The target is large ribosomal subunit protein bL17 from Thioalkalivibrio sulfidiphilus.

Target sequence: MRHRNSGRQLSRNSAHRKATLQNMTASLFRHEVIKTTLPKAKELRRVAEPLITLAKVDNVHKRRVAFARLRDKEMVGKLFQELGPRYQTRPGGYMRILKCGNRPGDNAPMAFVELVDRPELTEEAPAVESAKEE

Starting minibinder sequence: GEEDKEEIRETIRVVKHAQAFDAPDDEELRRLMRRLIRALRRYLRGEEDADDVIKEWRKLIRRLKKKGDEEIYNYHKDALKKFKRMQ

Backbone model:
Amino acid sequence: MRHRNSGRQLSRNSAHRKATLQNMTASLFRHEVIKTTLPKAKELRRVAEPLITLAKVDNVHKRRVAFARLRDKEMVGKLFQELGPRYQTRPGGYMRILKCGNRPGDNAPMAFVELVDRPELTEEAPAVESAKEE
Amino acid sequence: GEEDKEEIRETIRVVKHAQAFDAPDDEELRRLMRRLIRALRRYLRGEEDADDVIKEWRKLIRRLKKKGDEEIYNYHKDALKKFKRMQ
């Protein structure tokens, strides 16, 4: 009988994958460039771009929705204070995926993921926590 | 054409990120990456010959081969091949 063990493994694997994706999204917002596998880069884009769109309007309800997805209060602050405004006039496509070779061991395709149109005056926006309800 | 120029711009972006991610502790490698970026940017402006870009790229590839970083080495070998075909 495999039903209990298979169910627990699937639930644990799904929770682990969700947590990994949350951490990568927070890392992308913090550093604005990360390196990962190409499949993970594509998944990250599907999660991160709607969050930037959400952050174009800053209110308590939207901050709570963003926190439920990110689980990182500091990066919710940056998302609404810096990233949302930065991309206000851009209809989408806030991120670029740059293929950068294959990992030698398993030949996994690797990529950089970066936010587009970063300000020339600042390499990375500072993390700002002043508007958070912490 | 314009597609070739965009491929070169993409390569510049990759090499810029590689300085931080792939060469954090190797000052000589970072220097070679900066020289390649400069050469590619000048090439896009019409201020650099393809032969000079290739020379800088070969220096970087030699360093990468000695370091044993196969992922980045293979990327640059392939990228250089594409650049040569544009000529």

All structures and binding outcomes here are computed predictions, not measurements.

## Step 1: V14M

The model predicts greatly impaired binding for V14M. In the starting design, V14 on binder helix 1 rests against target C100 and F112. With methionine, the binder cannot be placed reliably. Both side chains are hydrophobic, so the longer one probably fits poorly. The starting design remains the current lead.

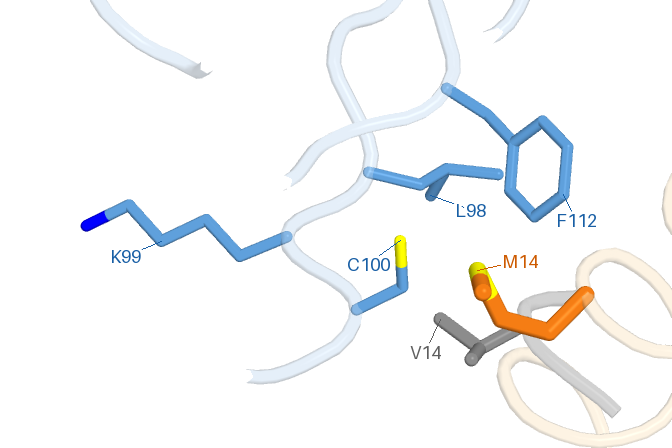
V14M near target L98, K99, C100 and F112, with the old side chain in gray, the new in orange and target residues in blue. Each close-up shows one of several predicted models, with close polar atoms joined by dashes; the text counts only contacts that most of the models share.

## Step 2: H17Y

The predicted affinity with H17Y roughly equals that of the current lead. On helix 1, H17 touches target V33 and F112 and hydrogen-bonds to E114. Tyrosine preserves these interactions, reaches target L98 and A125, and adds a hydrogen bond to R118 and a backbone hydrogen bond with E124. The contacts do not explain why this brings no gain. The change is not kept.

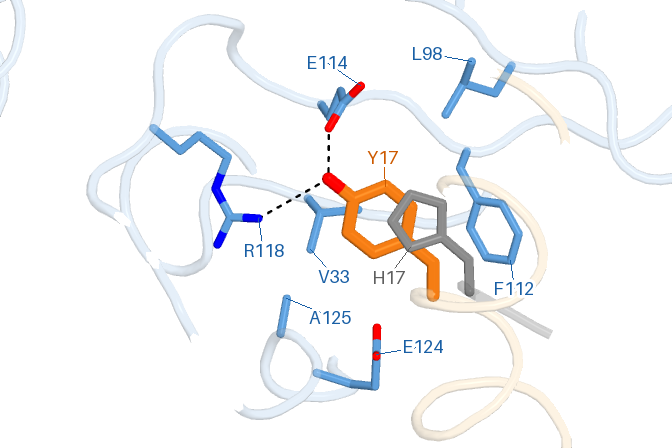
H17Y among target V33, L98, F112, E114 and R118.

## Step 3: D22M

After D22M, computed affinity for the target is reduced. D22 on helix 1 forms a salt bridge with target K35, whereas neutral methionine finds no lasting partner. Binder F21 also loses touch with that lysine. A new salt bridge between binder R34 and target E133 apparently fails to compensate, and D22 stays.

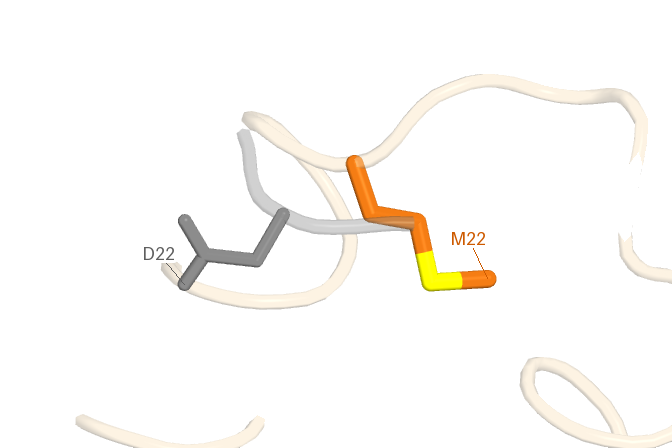
D22M, with the old binder overlaid on the new pose and no target residue close enough to draw.

## Step 4: K5R + H17Y + A18F + E71Y

The model predicts improved binding for K5R + H17Y + A18F + E71Y. On helix 1, position 5 has no stable target contact before or after. Y17 again adds packing against target L98 and a hydrogen bond to R118. Where A18 only grazes target F112, the larger F18 lies against both F112 and C100.

On helix 4, Y71 replaces glutamate's salt bridge to target K35 with a hydrogen bond. It keeps contact with target G101, N102 and P104, and now packs against C100 and hydrogen-bonds to its backbone. The rings at 18 and 71 may fill space around target C100, but no single change can be credited. All four pass into the new current lead.

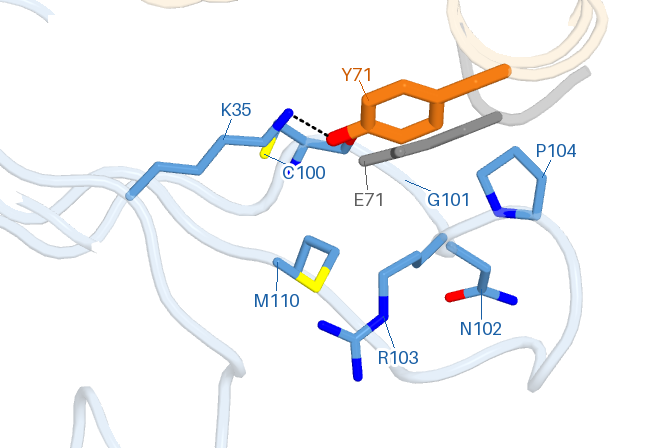
E71Y beside target K35, C100 to P104, and M110.

## Step 5: A20G

The predicted affinity with A20G slightly trails that of the current lead. Neither residue at this helix 1 position holds a contact with the target, although binder R34 gains contacts with target A131 and E134. Glycine's flexibility tends to destabilize helices, which may account for the small loss. The lead keeps alanine.

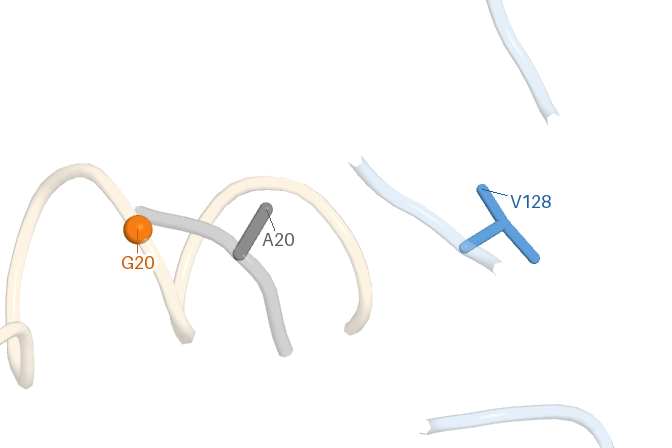
A20G near target V128.

## Step 6: R13S + K16R + Y17W + F21E

After R13S + K16R + Y17W + F21E, computed affinity is sharply reduced. All four lie on helix 1. In the lead, R13 lies against target R96 and L98, K16 has no regular partner, Y17 hydrogen-bonds to target E114 and R118, and F21 covers target V33, I34, K35, F112 and V128.

The variant has no dependable binding pose. Placing a charge on F21's largely nonpolar patch and removing the tyrosine hydroxyl are both plausible causes, but their effects cannot be separated. None of the changes is kept.

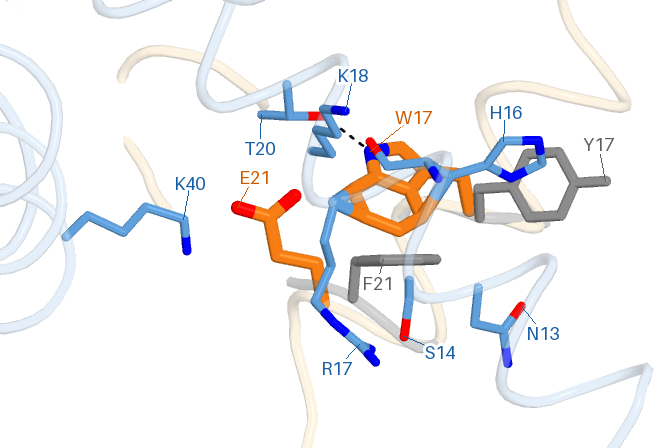
Y17W + F21E, with the old binder overlaid on the new pose, near target N13, S14, H16, R17, K18, T20 and K40.

## Step 7: Y17Q

The model predicts severely impaired binding for Y17Q. Besides its hydrogen bonds, Y17 packs against target V33, L98, F112 and E114. With glutamine, the binder's placement becomes uncertain. Glutamine can hydrogen-bond but lacks the ring that histidine and tyrosine share, suggesting that this site needs flat packing surface as well as polarity. Y17 stays.

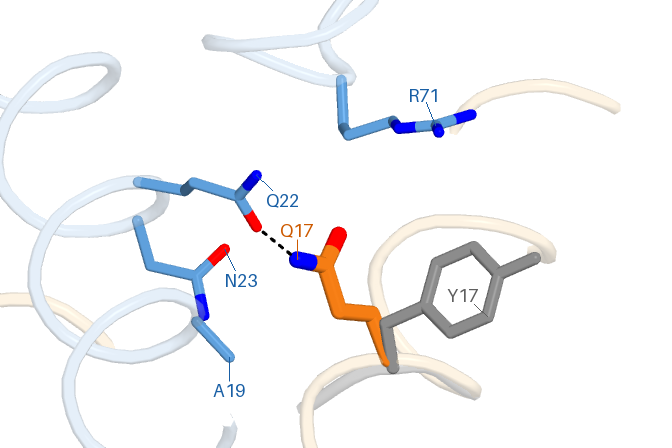
Y17Q, with the old binder overlaid on the new pose, near target A19, Q22, N23 and R71.

## Step 8: K16Y

The predicted affinity with K16Y exceeds that of the current lead. Lysine makes no persistent contact here, while tyrosine lies along target L121 to A125, in the C-terminal region. Binder R13 also reaches target L121, and binder Q19 hydrogen-bonds to the backbone of target E123. The broad ring probably gives this stretch a surface to settle on. This design becomes the current lead.

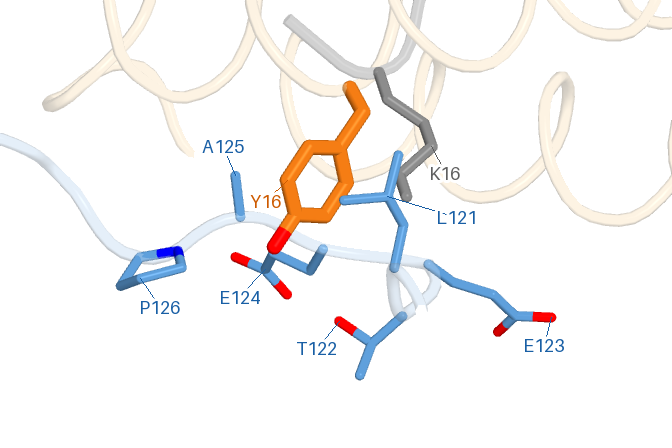
K16Y alongside target L121 to P126.

## Step 9: R85E

After R85E, computed affinity is essentially unchanged. Position 85 on helix 4 does not engage the target with either charge, which probably explains the tolerance. Elsewhere, binder I37 and R41 lose contacts along target L121 to E123, and binder F21 gains one with target S130. The change is not adopted.

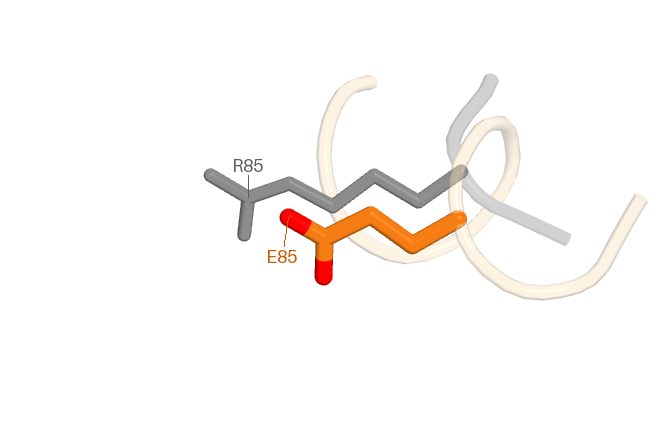
R85E, with no target residue close enough to draw.

## Step 10: F18R + R63Y + Y71M + I72L

The model predicts more or less unaltered binding for F18R + R63Y + Y71M + I72L. R18 gives up phenylalanine's packing against target C100 and F112 but hydrogen-bonds to the C100 backbone. M71 loses tyrosine's hydrogen bonds and touches only target N102 and P104. Binder positions 63 (helix 3) and 72 (helix 4) remain without steady partners.

Binder R13 gains a salt bridge to target E123, though it also approaches the positive R118. Gains and losses may cancel, and rings at 18 and 71 appear replaceable in this combination. The current lead stands.

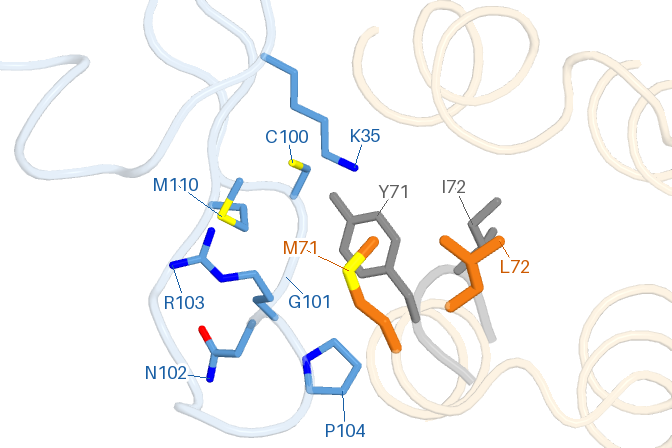
Y71M + I72L near target K35, C100 to P104, and M110.

## Step 11: Y16K + Y17R + E70K + Y71E

The predicted affinity with Y16K + Y17R + E70K + Y71E falls far below that of the current lead. The pose shifts, and K16 trades packing along target L121 to A125 for salt bridges with E120 and E133. R17 pairs with target E114, but loses V33 and L98 and sits near the like-charged R118.

On helix 4, K70 rests on target P104, which E70 only brushes. E71 regains its salt bridge to target K35 but loses contact with C100. Taken together, the new salt bridges seem a poor substitute for aromatic packing. The set is discarded.

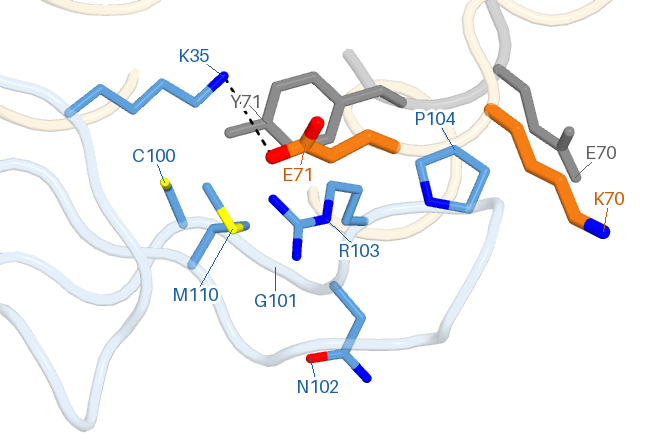
E70K + Y71E near target K35, C100 to P104, and M110.

## Step 12: F21M

After F21M, computed affinity is greatly reduced. Methionine still touches target V33, I34 and F112, but loses K35 and V128. The binder shifts, and its R13 leaves target R96 and L121. Hydrophobicity alone seems insufficient here, and the rigid, flat ring may help set the binder's orientation. F21 is retained.

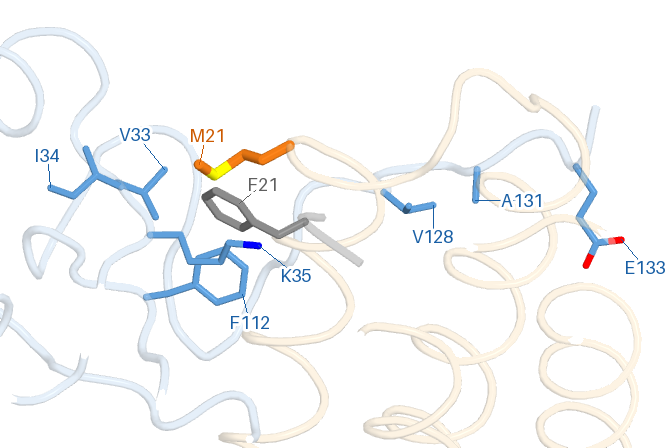
F21M among target V33, I34, K35, F112 and V128.

## Step 13: Q19I

The model predicts impaired binding for Q19I. On helix 1, Q19 hydrogen-bonds to the backbone of target E123. Isoleucine's side chain cannot do so and leans on target A125 instead. Binder Y16 exchanges target T122 for P126, and binder V14 loses target F112. The amide may help position the target's C-terminal loop, and Q19 stays.

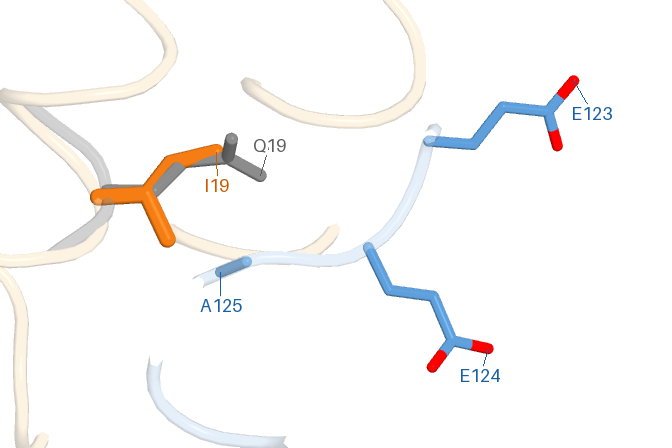
Q19I beside target E123, E124 and A125.

## Step 14: A20G

The predicted affinity with A20G slightly exceeds that of the current lead. In this lead, A20 touches target V128, and glycine replaces that contact with a hydrogen bond between the two backbones. Binder E27 also ceases to sit near the like-charged target E124, although binder R13 and R30 lose some packing.

The same change is slightly unfavorable in step 5, before K16Y. Y16 may hold the target loop where removing a methyl group lets the backbones meet, outweighing glycine's cost to the helix. The change is kept.

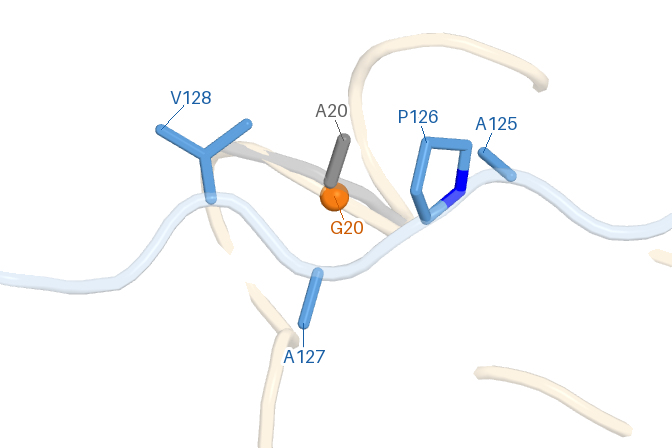
A20G beside target A125 to V128.

## The final design and what the predictions favor

The best design carries K5R + K16Y + H17Y + A18F + A20G + E71Y. It is predicted to bind far better than the start, with a confidently modelled interface.

Final sequence: GEEDREEIRETIRVVYYFQGFDAPDDEELRRLMRRLIRALRRYLRGEEDADDVIKEWRKLIRRLKKKGDEYIYNYHKDALKKFKRMQ

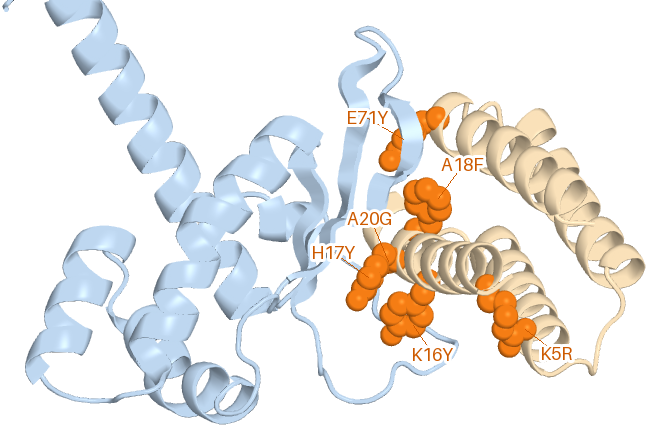
The final complex, with the target in pale blue, the binder in pale orange and side chains that differ from the start as orange spheres.

The predictions favor laying binder helix 1 across the target's strand residues V33, L98, C100 and F112. This core prefers compact valine at binder position 14, a ring that can hydrogen-bond at 17, and phenylalanine at 21, with acidic D22 pairing with target K35. Binder F18 and Y71 pack around target C100, though their benefit is never isolated and a combination replacing both does about as well.

Along the target's C-terminal loop, the predictions favor tyrosine at binder position 16, glutamine over isoleucine at 19 and, narrowly, glycine at 20 once Y16 is present. They disfavor methionine at 14, removing the ring at 17 or 21, losing the charge at 22, and exchanging the interface tyrosines together for charged residues.